The target is Regulator of sigma D.

Target sequence: MLEGCKSAKERWGGVSDLIDGWLNERQNMLVLYCSMTGADPQGDDSRPLQEKLRNFCQLLVDYVSAGHFEIYEQLEQEAVEFGDKDALASSQQLFKAIQKNTGACLDFNDSCETLGNIAELQATLSMIGETLEERFSLEDQLIAMLHNSHKDEAGEYAVG

Starting binder sequence: AERKRLLRKYLVLLRHKDEVDAFIKANDGSFDASFAYARALLKEHGKLTGPEDDEEIAFVLQFFMNHYMYYAKVFLGLN

This is the structural model for those sequences.
Amino acid sequence: MLEGCKSAKERWGGVSDLIDGWLNERQNMLVLYCSMTGADPQGDDSRPLQEKLRNFCQLLVDYVSAGHFEIYEQLEQEAVEFGDKDALASSQQLFKAIQKNTGACLDFNDSCETLGNIAELQATLSMIGETLEERFSLEDQLIAMLHNSHKDEAGEYAVG
Amino acid sequence: AERKRLLRKYLVLLRHKDEVDAFIKANDGSFDASFAYARALLKEHGKLTGPEDDEEIAFVLQFFMNHYMYYAKVFLGLN
Repeated sequence: MLEGCKSAKERWGGVSDLIDGWLNERQNMLVLYCSMTGADPQGDDSRPLQEKLRNFCQLLVDYVSAGHFEIYEQLEQEAVEFGDKDALASSQQLFKAIQKNTGACLDFNDSCETLGNIAELQATLSMIGETLEERFSLEDQLIAMLHNSHKDEAGEYAVG
Repeated sequence: AERKRLLRKYLVLLRHKDEVDAFIKANDGSFDASFAYARALLKEHGKLTGPEDDEEIAFVLQFFMNHYMYYAKVFLGLN
């Protein structure tokens, strides 16, 4: 048997690699965010704030787009193929919250094109930071629910 | 740039998911009917901005419809 039909584990491993690459993008975005807010004690990223903001806004759109057009679909498709109807039903609430979160991300991104006001920028950076924290929590729950449930992890999802 | 336009169009469809899903079902999954519906919805929300609009609508609508039809076939028993 050649590569295309080796095992379900190998196919599932391909989805894991996709997720890992996406989470690496998340990390890069967070590093840049921390550099802009002064939360990075290393402080070795000396690029001008406007350049950092432009780069951050590009990373944000790329990350959010990969979520909607690459990652979330693969997670759902995997859960559907394994017949996990309970995880799929529960995930709909998470996807709905992510939809609202995406709107906030795009509103921030629109602000990046017109930001010349430093005071307004700091308030907006605080808001996008909270928005991303919520988003990452929702996405982590999706991964645990839709991807990890087929690793025979016995449905340990419930909060608390 | 094109990723932002695609995402903004797609987000409108997601925000109106129940209505879009109902229209697709009522029209037996017709792409042409659903495209006309999606285009009108996007125009209403100010998302038609240039010559790439129809290609972008087709992409996000096809993506939206593929996801719905796969889920419906496997779990809802629709054909």

Every structure and binding outcome here is a computed prediction, not a measurement.

## Step 1: L7N

Q: Is predicted binding increased, decreased or unchanged by the binder replacement L7N?

A: Essentially unchanged. In the binder's first helix, L7 rests against target V64, H68 and L106. The polar asparagine meets target V61 instead, and the binder shifts. Its K4 loses contact with target V61, N109 and E113, while its L11 reaches target V61 and its L14 reaches target H68 and T102. These new contacts may offset the losses. The starting design stays.

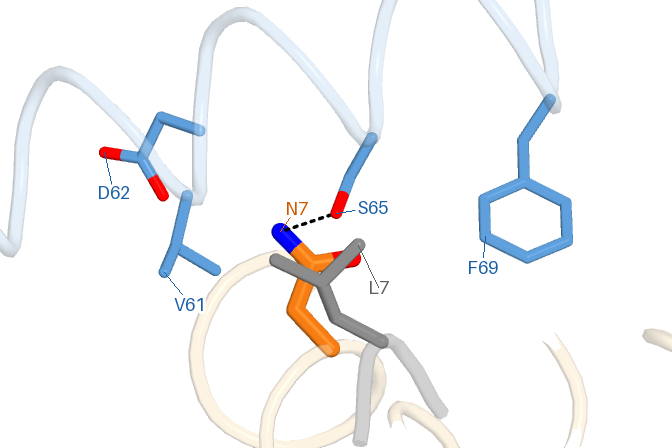
L7N near target V61, D62, S65 and F69, with the old binder laid onto the new pose, the old side chain gray, the new one orange and target residues blue. Dashes in these pictures mark polar contacts in a single prediction; some don't hold up in repeat predictions, and the text doesn't count them.

## Step 2: R15V

Q: Would R15V be a gain or a loss for binding to the target?

A: A large predicted loss. R15, in the binder's first helix, only grazes target Q99 and G103, yet with valine the binder cannot be placed reliably. Such light contacts do not explain the drop, though valine's poor fit to helices may contribute. R15 stays.

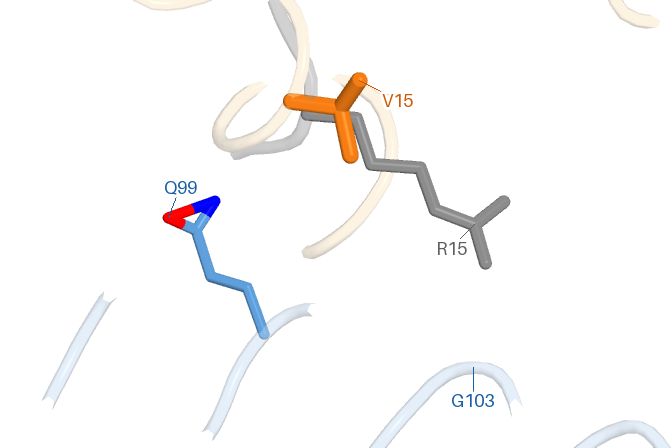
R15V laid onto the earlier design's pose, beside target Q99 and G103.

## Step 3: V74F

Q: Is V74F an upgrade over the best design so far?

A: No, it's predicted to be a sideways move. V74, in the binder's third helix, touches target V80, and phenylalanine extends that reach to G83, K85 and L88. Binder R3 also meets target S65, while binder H67 stops packing against target E76. Covering more surface brings no clear benefit here, so valine remains.

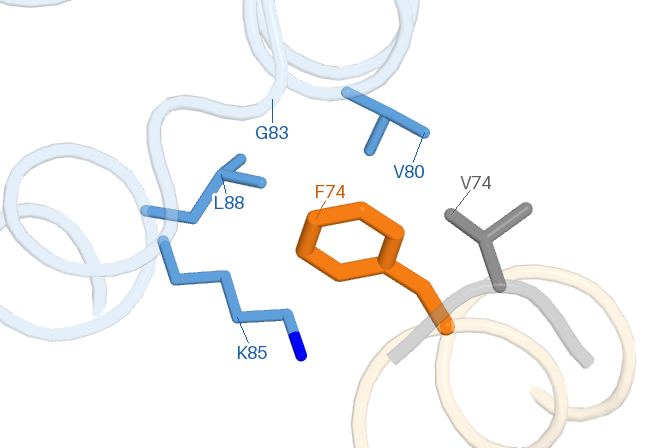
V74F with target V80, G83, K85 and L88.

## Step 4: L7W

Q: Would L7W hurt how this binder sticks to the target?

A: Yes, it's predicted to hurt badly. Binder L7 fits among target V64, H68 and L106, whereas the tryptophan variant has no dependable binding position. The large, rigid ring is plausibly too bulky for this spot, even with the kind of shift that accommodates asparagine. Leucine stays.

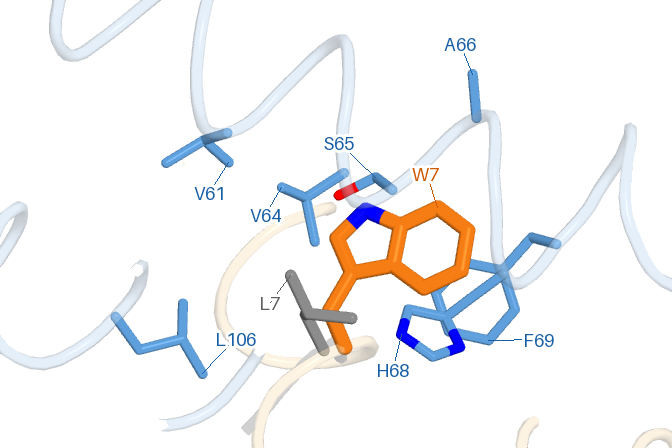
L7W laid onto the earlier design's pose, among target residues including V64, H68, F69 and L106.

## Step 5: Y70I

Q: Could you help me understand how Y70I affects recognition of the target?

A: Predicted recognition improves greatly. Y70, in the binder's third helix, lies against target Q77 and V80. Isoleucine settles against target E76 instead, and the neighbouring binder residue Y71 gains contact with target Q92. A more compact hydrophobic side chain may let this part of the helix sit more comfortably. Y70I joins the best design so far.

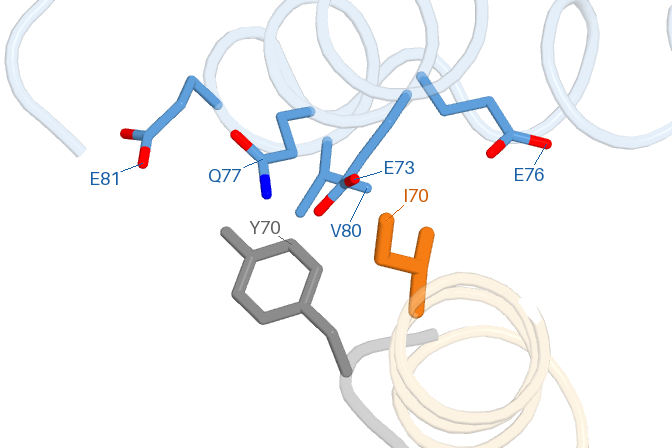
Y70I with target E73, E76, Q77, V80 and E81.

## Step 6: L7S

Q: What is the expected affinity change for the L7S variant?

A: A large expected decrease. In the best design so far, L7 nestles among target V64, S65, H68, F69 and L106. The small, polar serine makes no lasting contact, and the binder shifts. Its K4 and R8 lose their salt bridges to target D110, and R8 also leaves target L106.

Binder L11 picks up target V61, and binder L14 picks up target H68 and F69. That resembles the rearrangement with asparagine, but here it apparently cannot compensate, perhaps because serine itself contributes nothing. L7 is retained.

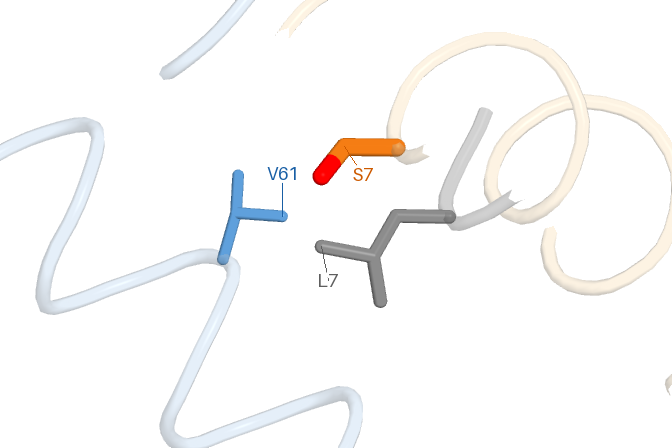
L7S near target V61, with the old binder laid onto the new pose.

## Step 7: R3H and L11T

Q: Taken together, do R3H and L11T leave binding increased, decreased or unchanged?

A: Decreased, according to the prediction. Both sit in the binder's first helix. Histidine trades R3's salt bridge with target D62 for a hydrogen bond and touches target S65. Threonine keeps L11's contact with target T102 but not with Q99.

Elsewhere, binder H67 gains a hydrogen bond to target Q92, and binder N66 stops packing against target E73. Weaker charge pairing or reduced hydrophobic surface could be responsible, but the replacements cannot be judged separately. Neither is kept.

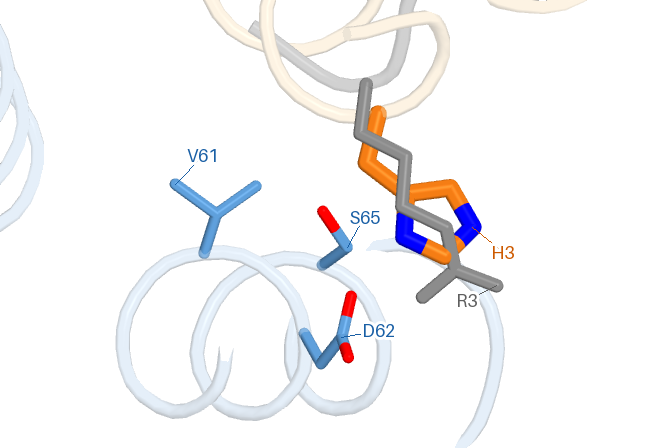
R3H with target V61, D62 and S65.

## Step 8: H67K

Q: Would H67K be a gain or a loss for binding?

A: Neither one, as modelled. H67, in the binder's third helix, both leans on target E76 and hydrogen-bonds to it. Lysine forms a salt bridge there instead, but binder N66 loses its hydrogen bond and packing with target E73, and binder I70 leaves target E76. The charge pair may simply balance those losses. Histidine stays.

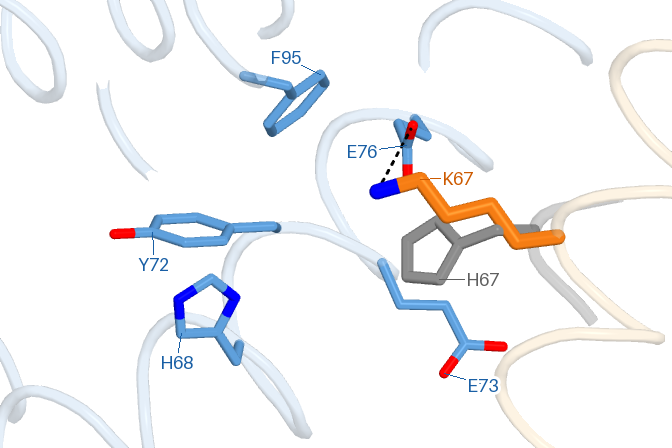
H67K with target H68, Y72, E73, E76 and F95.

## Step 9: L6W

Q: Is L6W an upgrade over the best design so far?

A: No, it's a predicted downgrade. L6, in the binder's first helix, presses against target F69, and so does tryptophan. The contacts alone do not explain the result, though the larger ring may match that surface less neatly. The replacement is dropped.

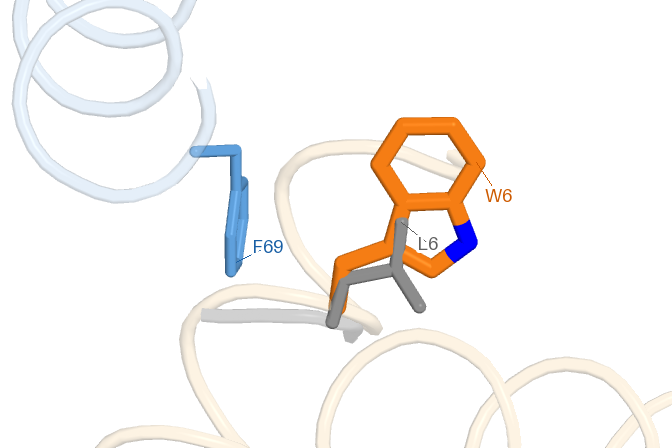
L6W beside target F69.

## Step 10: L14I and Y71T

Q: Would L14I together with Y71T hurt how the binder sticks?

A: Yes, the pair is predicted to hurt. In the binder's first helix, isoleucine preserves L14's contact with target Q99. In the third, threonine only brushes target Q92, where Y71 rests its ring. Binder H67 gains a hydrogen bond to that same Q92, while binder N66 loses packing with target E73. Losing the ring is a plausible cause, but isoleucine's different branching could matter too. Neither replacement carries forward.

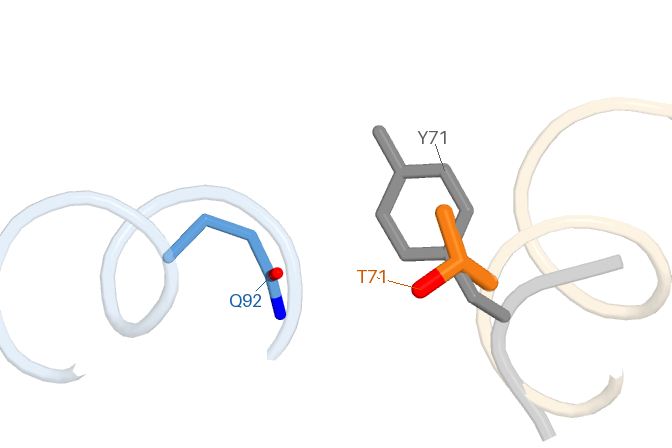
Y71T beside target Q92.

## Step 11: L6V

Q: I wonder, what does L6V do to recognition of the target?

A: Predicted recognition suffers greatly. Valine still touches target F69, as binder L6 does, but binder N66 loses both its hydrogen bond and its packing with target E73. Since a larger and a smaller side chain both fare worse, leucine's particular length and shape probably help seat the binder. L6 remains.

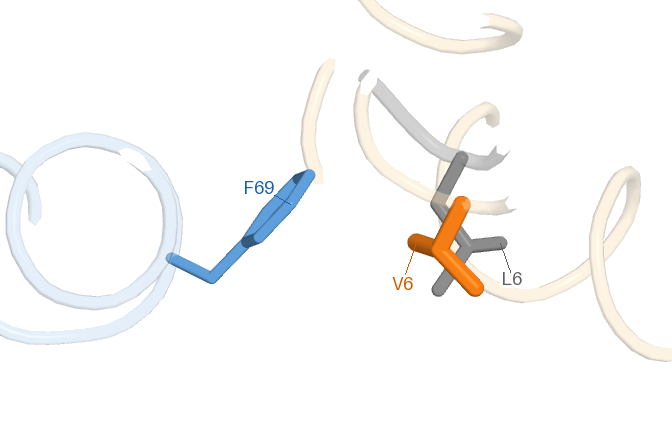
L6V beside target F69.

## Step 12: H67Q

Q: What affinity change is expected for H67Q?

A: A predicted decrease. Glutamine keeps binder H67's hydrogen bond to target E76 but not its packing. Binder N66 and I70 also stop packing against target E73 and E76, respectively. Lysine sustains similar losses and holds level, which suggests that a salt bridge can make up for the missing ring while a neutral hydrogen bond cannot. H67 stays.

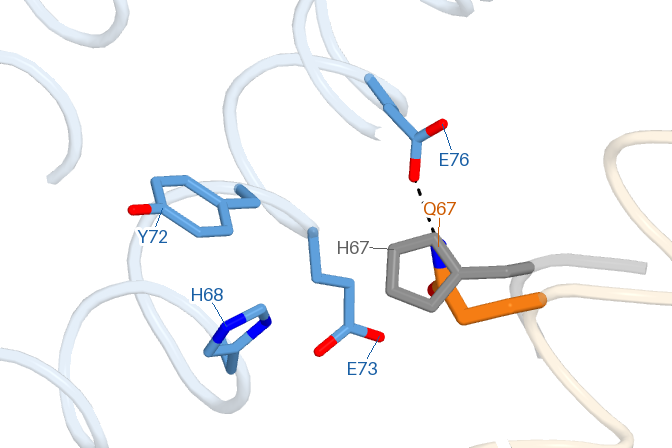
H67Q with target H68, Y72, E73 and E76.

## Step 13: Y10F

Q: How would you classify binding after Y10F: increased, decreased or unchanged?

A: Sharply decreased, in the prediction. Y10, in the binder's first helix, lies against target H68 and F69, and phenylalanine does the same. Binder L14 gains a backbone hydrogen bond to target Q99, while packing is lost between binder L7 and target F69 and between binder N66 and target E73.

Only a hydroxyl group is removed, and it has no evident hydrogen-bond partner on the target, so the contacts do not fully explain the drop. Tyrosine is kept.

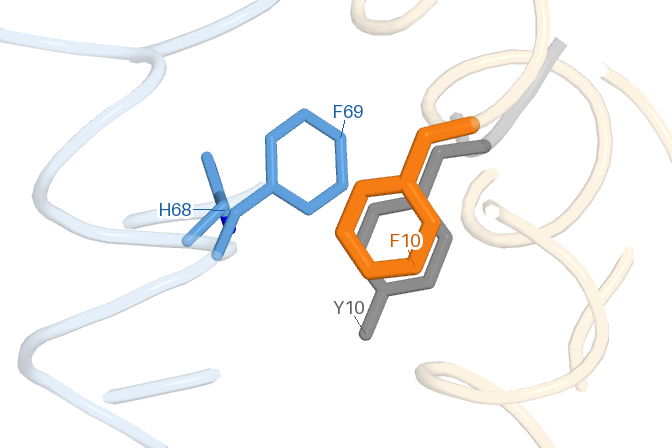
Y10F with target H68 and F69.

## Step 14: R3K and R15D

Q: Would R3K combined with R15D be a gain or a loss?

A: A predicted gain. In the binder's first helix, lysine preserves R3's salt bridge to target D62 and adds packing against target V61 and S65. Aspartate hydrogen-bonds to target Q99, which binder R15 only skims. Binder Y71 loses contact with target Q92.

Lysine's flexible chain may lie closer along the surface, and aspartate is a natural partner for a glutamine amide, but either replacement could account for the gain. Both enter the best design so far, alongside Y70I.

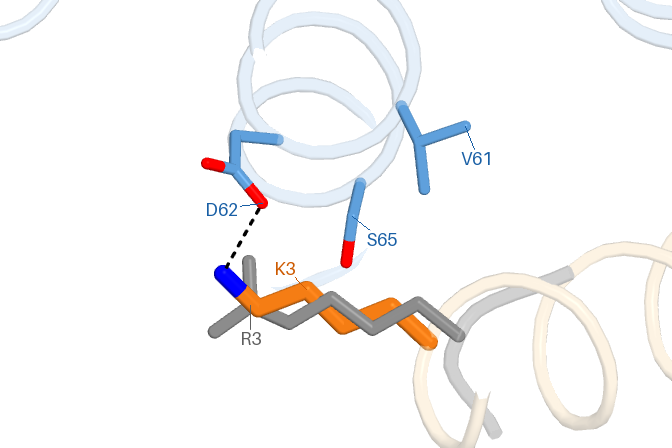
R3K with target V61, D62 and S65.

## Step 15: F63T

Q: Is F63T an upgrade for binding over the best design so far?

A: Yes, it's a predicted upgrade. F63, in the binder's third helix, touches target F69 and E73, while threonine touches only F69. Farther along that helix, however, binder H67 gains contact with target Y72, and binder Y71 gains packing and a hydrogen bond with target E76. As with Y70I, removing a bulky ring may let other residues engage more fully. F63T is carried forward.

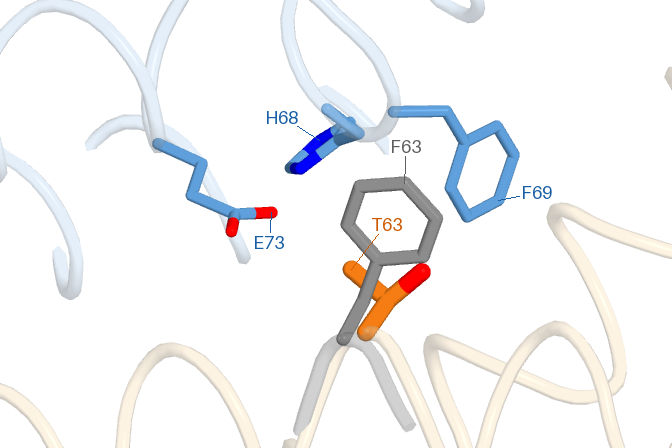
F63T with target H68, F69 and E73.

## Step 16: K47L and Y71K

Q: Would K47L with Y71K hurt the binder's hold on the target?

A: No, the prediction shows no real effect. Binder position 47 lies in a loop and makes no persistent target contact with either side chain. Binder Y71 now hydrogen-bonds to target E76, S91 and the backbone of L88, and rests against target E76, L88 and Q92. Lysine replaces that network with a salt bridge to E76 and contact with Q92. Charge pairing may compensate, although the loop replacement's effect is not separated out. Neither is adopted.

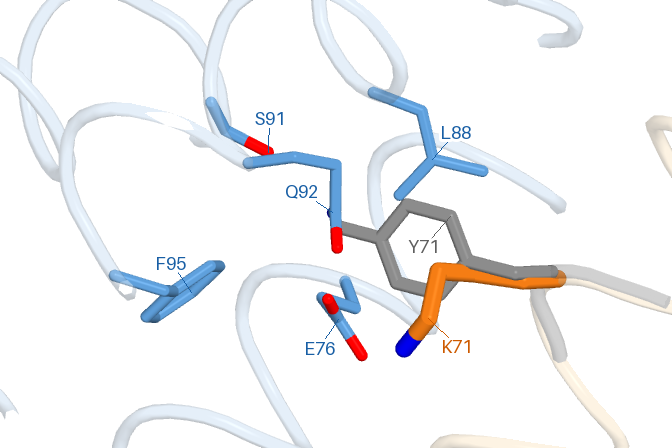
Y71K with target E76, L88, S91, Q92 and F95.

## Step 17: K3Y

Q: Can you explain how K3Y affects recognition of the target?

A: Predicted recognition looks essentially the same. Tyrosine keeps binder K3's contact with target S65 but gives up target V61 and the salt bridge to D62. That salt bridge therefore seems dispensable in this design. K3 stays.

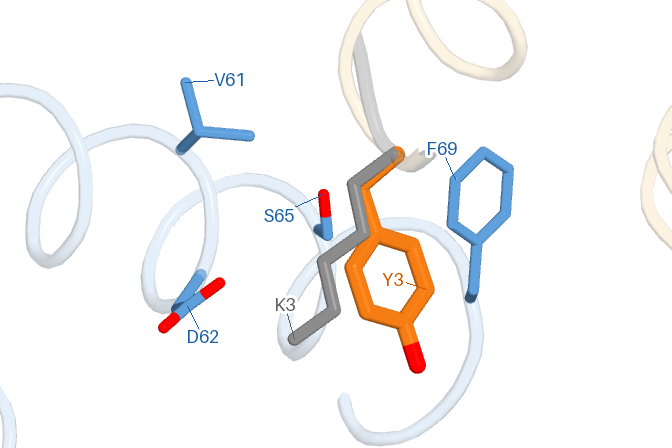
K3Y with target V61, D62, S65 and F69.

## What the predictions favor

The best design overall carries R3K, R15D, F63T and Y70I. It is predicted to bind far better than the starting design, with a confidently modelled interface.

Final binder sequence: AEKKRLLRKYLVLLDHKDEVDAFIKANDGSFDASFAYARALLKEHGKLTGPEDDEEIAFVLQTFMNHYMIYAKVFLGLN

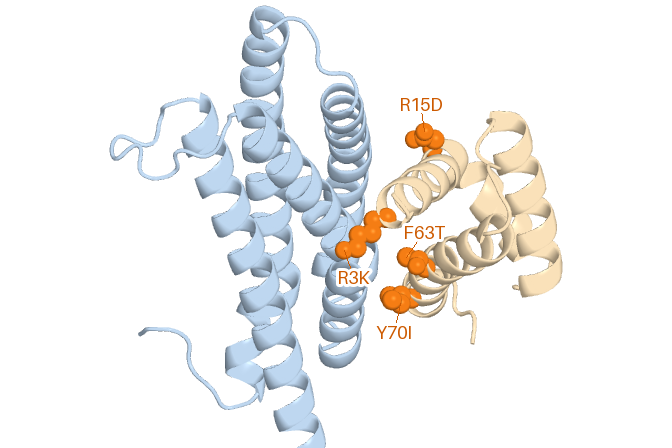
The whole final complex, with the target pale blue, the binder pale orange and the side chains that differ from the start as orange spheres.

The predictions favor closely fitted packing around target H68 and F69. Binder L6, L7 and Y10 supply it from the first helix, joined at target F69 by binder F59, V60 and T63. Leucine is preferred at position 6 and tyrosine, hydroxyl included, at 10. At 7, leucine fares far better than tryptophan or serine, and asparagine draws level with a shifted pose.

Beside that patch, binder K4 and R8 offer positive charge to target D110, with R8 also reaching target D107, though neither is varied here. Binder L11 and L14 cover target T102 and Q99. Binder K3 and D15 are favored as a pair, and position 3 also tolerates tyrosine.

In the binder's third helix, the predictions favor compact side chains, threonine at 63 and isoleucine at 70, over the original aromatic rings. Positions 67 and 71 appear to suit residues that both pack against and hydrogen-bond to target E76, or a lysine that pairs with its charge.

The predictions argue against resizing binder L6, putting tryptophan or serine at 7, removing the hydroxyl at 10, and using valine at 15 or glutamine at 67. They also disfavor R3H with L11T and L14I with Y71T. On this target, a side chain's fit appears to matter more than how much surface it covers.